An antibody Fv against an XRE family regulator

A glutamine near the end of a target helix was the landmark of this site, with heavy-chain side chains lying against it and its backbone hydrogen-bonded to that of CDR-H1. The target was an XRE family transcriptional regulator from Bacillales, and the binder an antibody Fv. All structures and binding changes described here were computed, not measured.

Target sequence: MVRAKLRMLRKQRGITQTFISGKLGFKHPSGYSNIENGRNGLSLEHAKIISDILGVPLEELTEDAKETFLSA

Starting Fv: VH: QVQLQQSGAELVRPGTSVKISCKASGYTFTLFGIGWVKQRPGHGLEWIGDIFPAKGITNYNEKFKGKATLTADTSSSTAYMQLSSLTSEDSAVYFCATLQGEFIYWGQGTTLTVSS VL: DIQMTQSSSSFSVSLGDRTTITCKASEDIENLLAWFQQKPGNAPRLLISGASSLQTGVPSRFSGSGSGKDYTLSITSLQTEDVATYYCQQDLSDFYTFGGGTKLEIK

Predicted complex (target, then binder):
Amino acid sequence: MVRAKLRMLRKQRGITQTFISGKLGFKHPSGYSNIENGRNGLSLEHAKIISDILGVPLEELTEDAKETFLSA
Amino acid sequence: QVQLQQSGAELVRPGTSVKISCKASGYTFTLFGIGWVKQRPGHGLEWIGDIFPAKGITNYNEKFKGKATLTADTSSSTAYMQLSSLTSEDSAVYFCATLQGEFIYWGQGTTLTVSS
Amino acid sequence: DIQMTQSSSSFSVSLGDRTTITCKASEDIENLLAWFQQKPGNAPRLLISGASSLQTGVPSRFSGSGSGKDYTLSITSLQTEDVATYYCQQDLSDFYTFGGGTKLEIK
Repeated sequence: MVRAKLRMLRKQRGITQTFISGKLGFKHPSGYSNIENGRNGLSLEHAKIISDILGVPLEELTEDAKETFLSA
Repeated sequence: QVQLQQSGAELVRPGTSVKISCKASGYTFTLFGIGWVKQRPGHGLEWIGDIFPAKGITNYNEKFKGKATLTADTSSSTAYMQLSSLTSEDSAVYFCATLQGEFIYWGQGTTLTVSS
Repeated sequence: DIQMTQSSSSFSVSLGDRTTITCKASEDIENLLAWFQQKPGNAPRLLISGASSLQTGVPSRFSGSGSGKDYTLSITSLQTEDVATYYCQQDLSDFYTFGGGTKLEIK
């Protein structure tokens, strides 16, 4: 399921999937795009980096209040 | 009301540089990106790049890397685009626009004429 | 890059007619498509986002449809104020691309 809120926050800031994917340590933009399109879960480690890039609190990155991040 | 006010028309010589400003009002400047678009007759609309003012993060169309430099001053709520090494191909109308999910609010445009 | 093609560069149409403008993407853009209207001397105006979502303040005679690679903008009961150039734009990739534009003119 697409992480529509995450996509909106990223697009509103003009930040590319390529930029975030690189900051998360992925070689290709698909690393991040698979998180955003819901193919892969969102880990707490990745959420902290994305939160810093976007300038938003961690809780803004969930689709609802009950969503939790993947544990390591 | 969201408003983007661009600097006035420019008439410049080839080989020089120009800096176009885009002053934002009516919203929190640091929450949204500013995109820049070029329009020449017969070439439609071309996206140049965008900037996230809160972090200074930029993204450029490859065609404009080395041509355009995007900056922002959060204290004045103003975005800037510098165009360097100007040629006649740079003669165009340039727009700034907010990235509120879409290019919703646009500046009025700045006409740049590069003549020899 | 995702290329956006508008097959017609211009139409001459009569007032009151229904007009359809097409836009084709070089790959599936997942309905992340916008339509803009531009009149001479003005900035573009967002009409439709997400292929079919009408922007607030845009007359209901405008509608958008399509999916995958193929999208359309429809204008029913054409009015004089609808004379403009219309651009599609994909919003899927990191690099926004616009169609070449379709100019509507009154006969």

Numbering is sequential along each chain, and antibody residues are marked heavy or light. The glutamine, target Q12, met heavy F32, G33 and L99. CDR-H2 covered the adjoining target loop, G14 to T16, while CDR-L3 reached target K11 and T16 to T18. Each mutant was built on the running best.

With heavy F32M, predicted binding was far poorer. The CDR-H1 phenylalanine had rested against target Q12, whereas the methionine mutant could not be placed reliably. A flat ring may support the glutamine better than a flexible chain does.

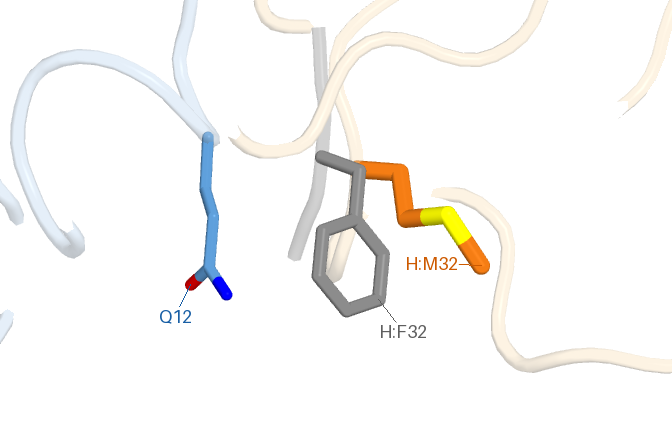
Heavy F32M is overlaid on the earlier pose, with the old side chain gray, the new one orange and target Q12 blue. Throughout, dashed lines are the polar contacts of just the one model drawn; the discussion ignores those that don't recur across predictions.

The heavy I57H mutant performed far worse than the running best in the model. Isoleucine in CDR-H2 had lain against target I15 and F19, and histidine gave no dependable pose. A polar ring probably suited that hydrophobic patch badly.

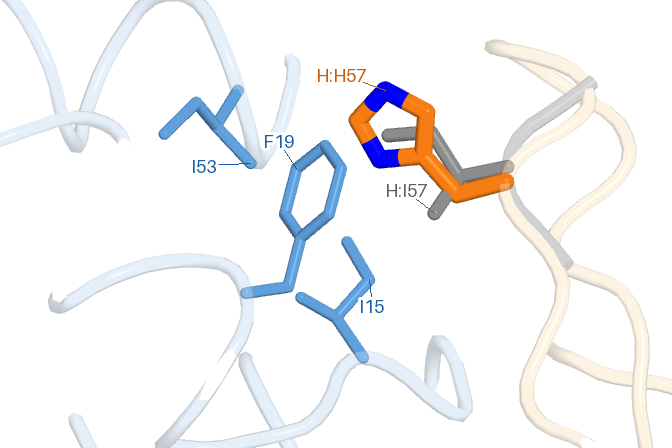
Heavy I57H is overlaid on the earlier pose beside target I15, F19 and I53.

Introduced into the running best, heavy K55S was predicted to loosen binding greatly. The CDR-H2 lysine had donated a hydrogen bond to the backbone of target D52. Serine, presumably too short to span that gap, left the binding mode uncertain.

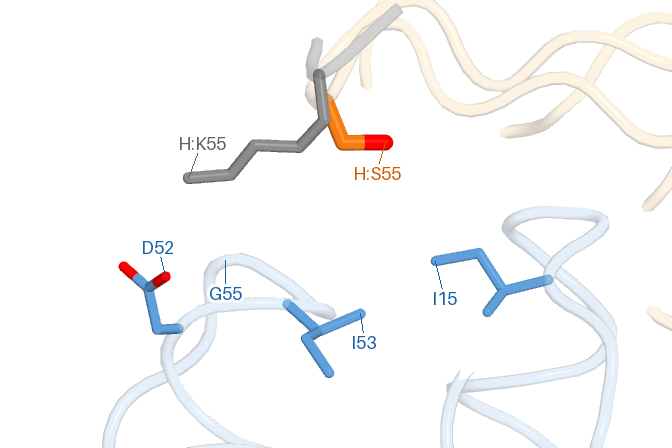
Heavy K55S is overlaid on the earlier pose near target I15, D52, I53 and G55.

Heavy L31V was computed to be affinity-reducing. The CDR-H1 leucine had only grazed target Q12 and R13, yet valine yielded no trustworthy complex. Such faint contacts did not explain the loss.

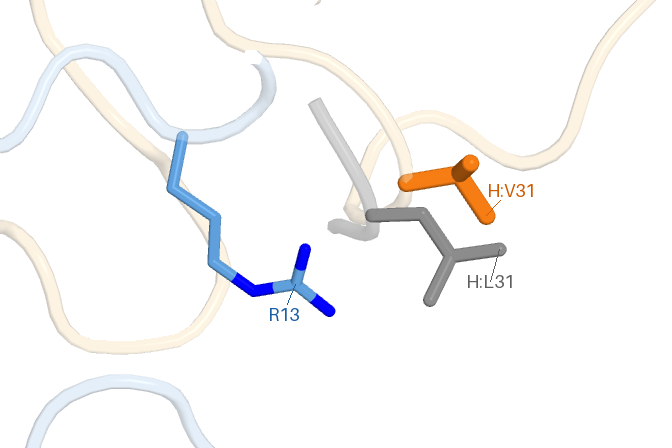
Heavy L31V is overlaid on the earlier pose next to target R13.

With heavy G101P, binding was expected to be better, and this became the running best. Glycine in CDR-H3 had hardly reached target Q12, whereas proline packed against M8, K11 and Q12. Its ring probably filled space along the target helix and may also have stiffened the antibody loop.

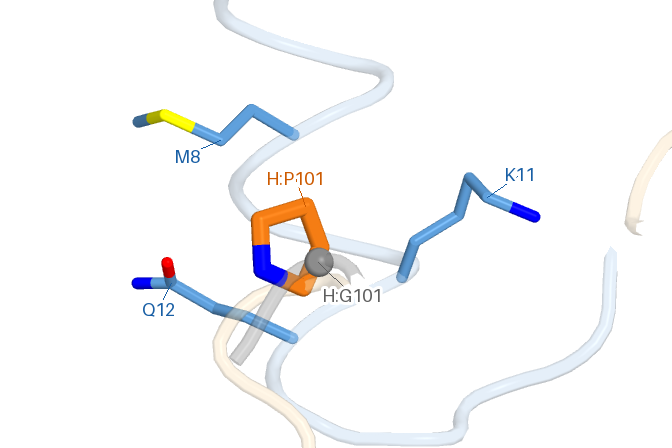
Heavy G101P is shown with target M8, K11 and Q12.

The light D91T mutant performed about on par with the running best in the model and was not kept. This CDR-L3 position retained its backbone hydrogen bond to target K11 but stopped packing against it, and heavy P101 lost contact with target M8. The backbone bond may have been what mattered here.

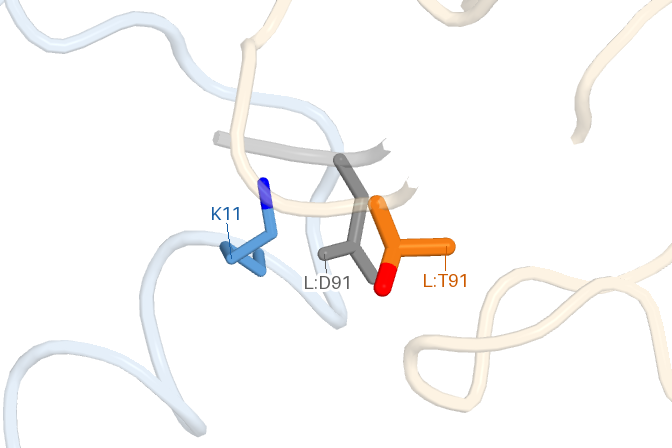
Light D91T is shown beside target K11.

Built into the running best, light D94R sharply loosened predicted binding. The CDR-L3 aspartate had nestled against target T16 and Q17, hydrogen-bonding to the backbone of Q17 and T18 and to the T18 side chain. Arginine gave no credible pose. Exposed amides at the start of a helix generally welcome a carboxylate, and a long cation could hardly serve the same role.

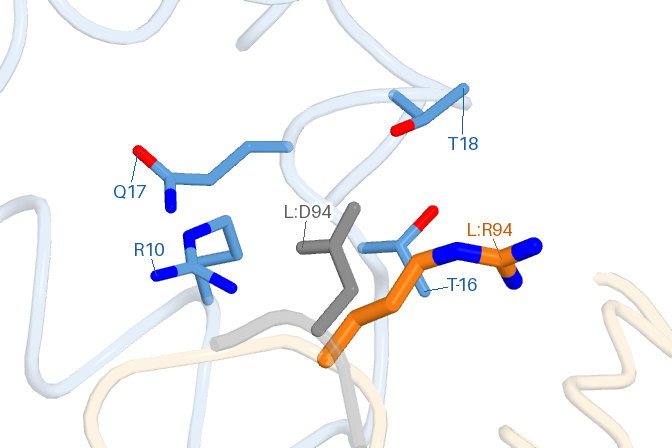
Light D94R is overlaid on the earlier pose with target R10, T16, Q17 and T18.

Light D94G was predicted to be strongly affinity-reducing. Glycine removed the side chain that had engaged target T16 to T18, and the complex was again poorly defined. Since glycine adds neither bulk nor charge, losing the aspartate was the simplest explanation for both results.

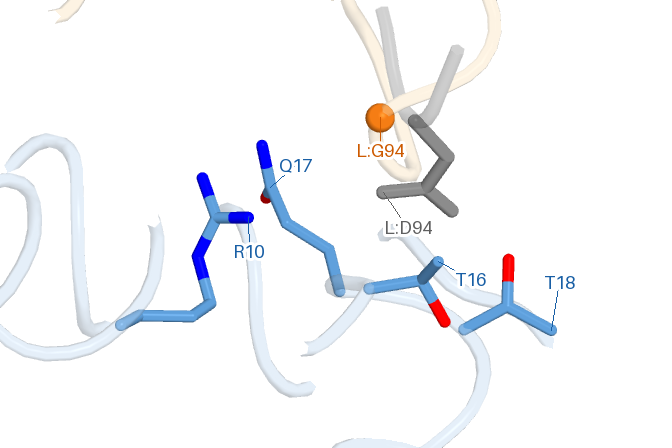
Light D94G is shown with target R10, T16, Q17 and T18.

With heavy F32H, modelled binding was poorer. Histidine still lay against target Q12, and the backbone of heavy L31 even gained a hydrogen bond to that glutamine. Given the larger loss with methionine, a ring seemed to preserve the geometry, with the less polar phenylalanine preferred.

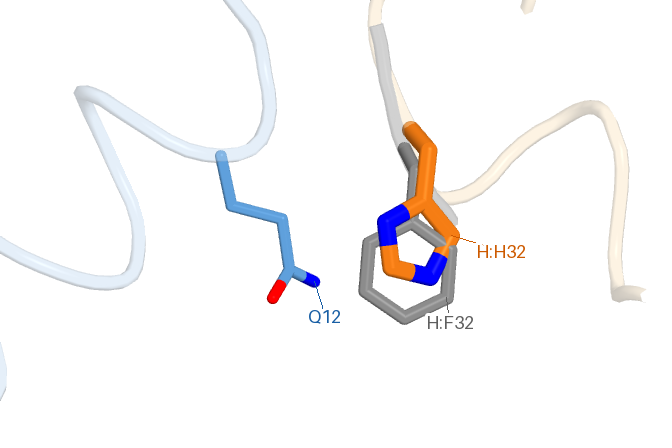
Heavy F32H is shown against target Q12.

The heavy L31R mutant outperformed the running best in the model and was carried forward. Where leucine had skimmed target Q12 and R13, arginine hydrogen-bonded through its backbone to R13 and formed a salt bridge with target E60. These gains apparently outweighed bringing a positive charge close to R13.

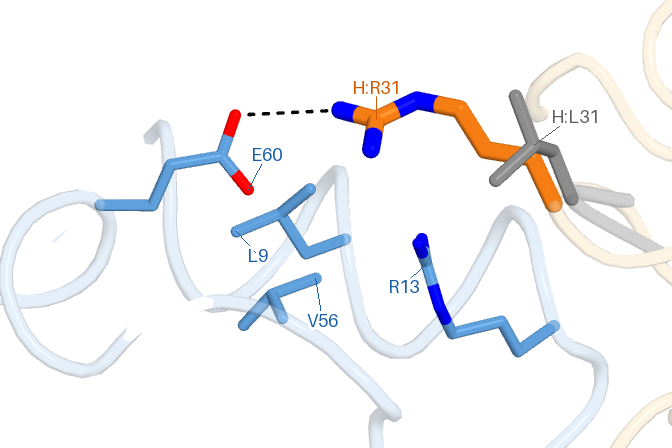
Heavy L31R is shown among target L9, R13, V56 and E60.

Added to the running best, heavy D50Y tightened predicted binding and was kept. The CDR-H2 aspartate had contacted target G14, while tyrosine covered both G14 and T16. Nearby, heavy N59 gained a hydrogen bond to target T16, and light D91 and D94 gained packing against target K11 and Q17, respectively. In exchange, light S93 lost a backbone hydrogen bond to target K11, and light D94 lost salt bridges with target R10 and K11. Glycine leaves the target backbone exposed, which plausibly suited a broad ring, though the surrounding adjustments may have contributed.

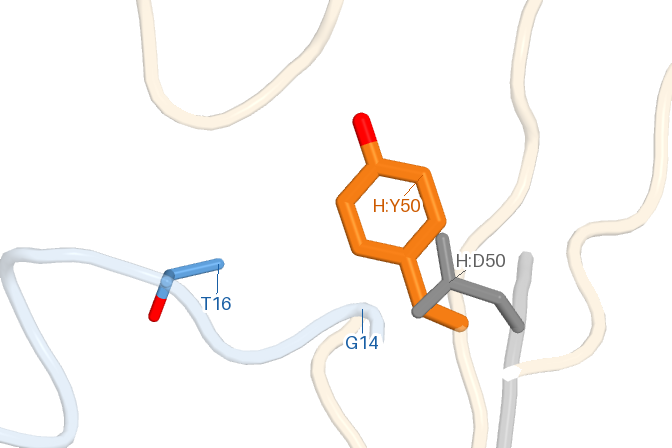
Heavy D50Y is shown with target G14 and T16.

Light S93T came out roughly affinity-neutral in the prediction and was set aside. Both serine and threonine at this CDR-L3 position merely brushed target Q17, so the extra methyl seemed to find nothing useful.

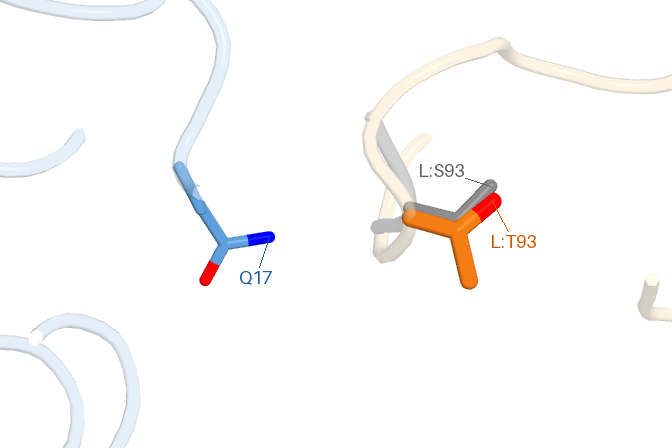
Light S93T is shown near target Q17.

With heavy L99D, binding was expected to be far poorer. The CDR-H3 leucine by then made only glancing contact with target K11, Q12 and G14. Aspartate packed against target R7 and formed salt bridges with R7 and K11, but the pose shifted and light D91 lost its packing on K11. The new ion pairs probably did not repay the cost of desolvating a charge and moving the interface.

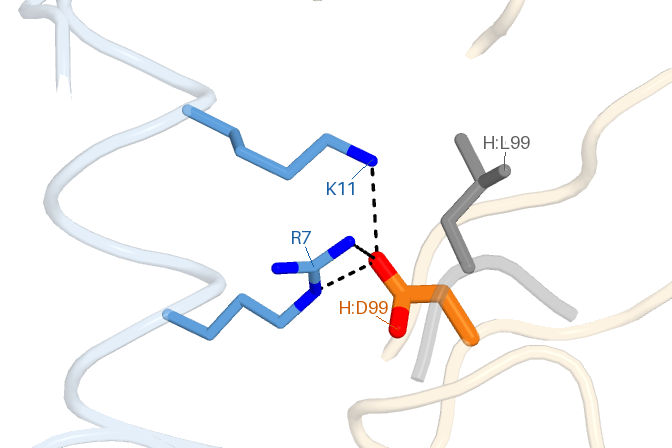
Heavy L99D is shown with target R7 and K11, the old binder overlaid on the new pose.

The heavy Y50W mutant roughly matched the running best in the model, so tyrosine stayed. Tryptophan still covered target G14 but not T16, and light D91 no longer packed against target K11. An aromatic face over G14 appeared to be the useful common feature.

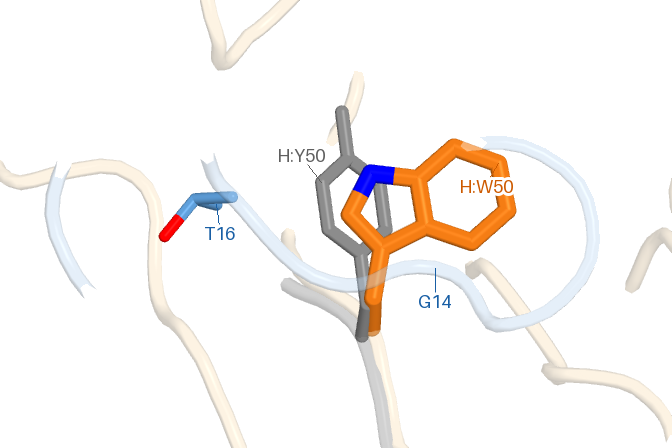
Heavy Y50W is shown beside target G14 and T16.

Placed in the running best, light E30Q largely preserved predicted binding and was not adopted. The CDR-L1 glutamate had formed a salt bridge with target R7, which glutamine scarcely reached. That pair seemed to contribute little, as is common for salt bridges exposed to water.

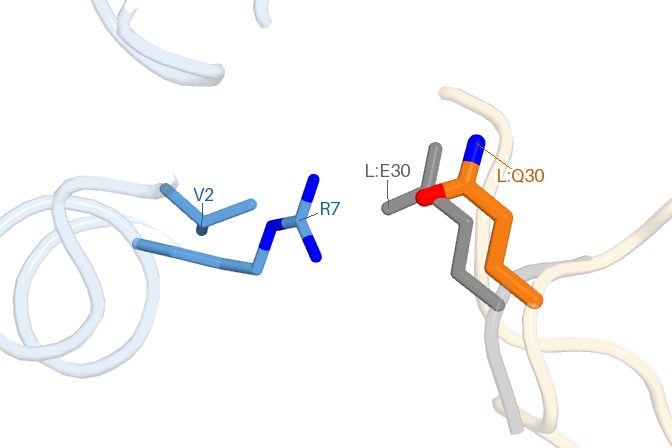
Light E30Q is shown with target V2 and R7.

Heavy F52L was computed to be severely affinity-reducing. The CDR-H2 phenylalanine had sat against target R13, I15 and L54, and with leucine no reliable arrangement emerged. Hydrophobicity alone appeared insufficient, perhaps because spanning those residues took the breadth of the ring.

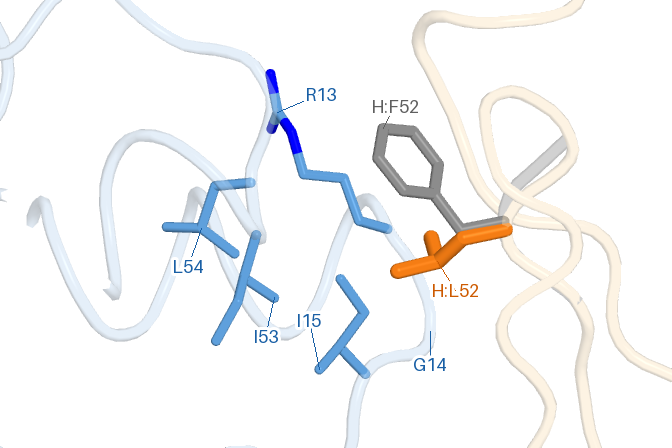
Heavy F52L is overlaid on the earlier pose with target R13, G14, I15, I53 and L54.

With light L92F, predicted binding was comparable, and the running best stood. The CDR-L3 leucine had lightly touched target R7 and Q17, and phenylalanine only grazed Q17. The larger side chain apparently found no surface to settle on.

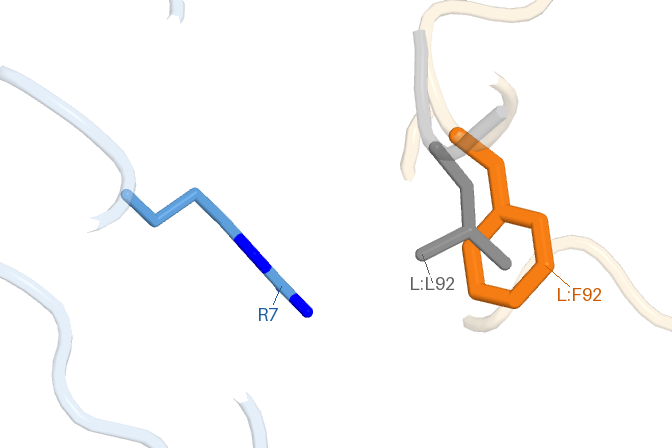
Light L92F is shown near target R7.

The best design overall carried heavy L31R/D50Y/G101P. It was predicted to bind far better than the starting Fv, with a confidently modelled interface.

Final Fv: VH: QVQLQQSGAELVRPGTSVKISCKASGYTFTRFGIGWVKQRPGHGLEWIGYIFPAKGITNYNEKFKGKATLTADTSSSTAYMQLSSLTSEDSAVYFCATLQPEFIYWGQGTTLTVSS VL: DIQMTQSSSSFSVSLGDRTTITCKASEDIENLLAWFQQKPGNAPRLLISGASSLQTGVPSRFSGSGSGKDYTLSITSLQTEDVATYYCQQDLSDFYTFGGGTKLEIK

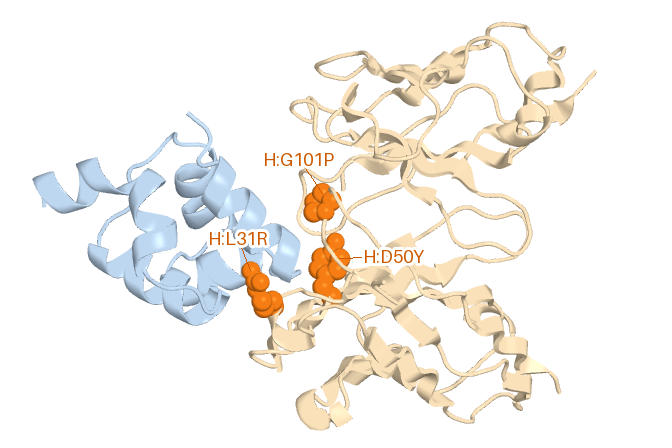
The whole final complex is shown with the target pale blue, the binder pale orange and the side chains that differ from the start as orange spheres.

Taken together, the predictions favored a binder that surrounded target Q12 and the following loop with rings and nonpolar side chains. That meant phenylalanine at heavy 32 against target Q12, phenylalanine at heavy 52 and isoleucine at heavy 57 around target I15, and tyrosine or tryptophan at heavy 50 over target G14. The favored polar anchors were aspartate at light 94, facing target Q17 and T18, and lysine at heavy 55, reaching target D52. Proline at heavy 101 and arginine at heavy 31 each helped when introduced, although their contacts were not prominent in the final model.

Light 30, 91, 92 and 93 each tolerated the substitution tried, without predicted gain. The predictions argued against trading the interface phenylalanines for nonaromatic chains, shortening heavy 31 or 55, removing the carboxylate at light 94, or putting histidine at heavy 32 or 57. They also disfavored an acid at heavy 99, even with basic target residues there to pair with it.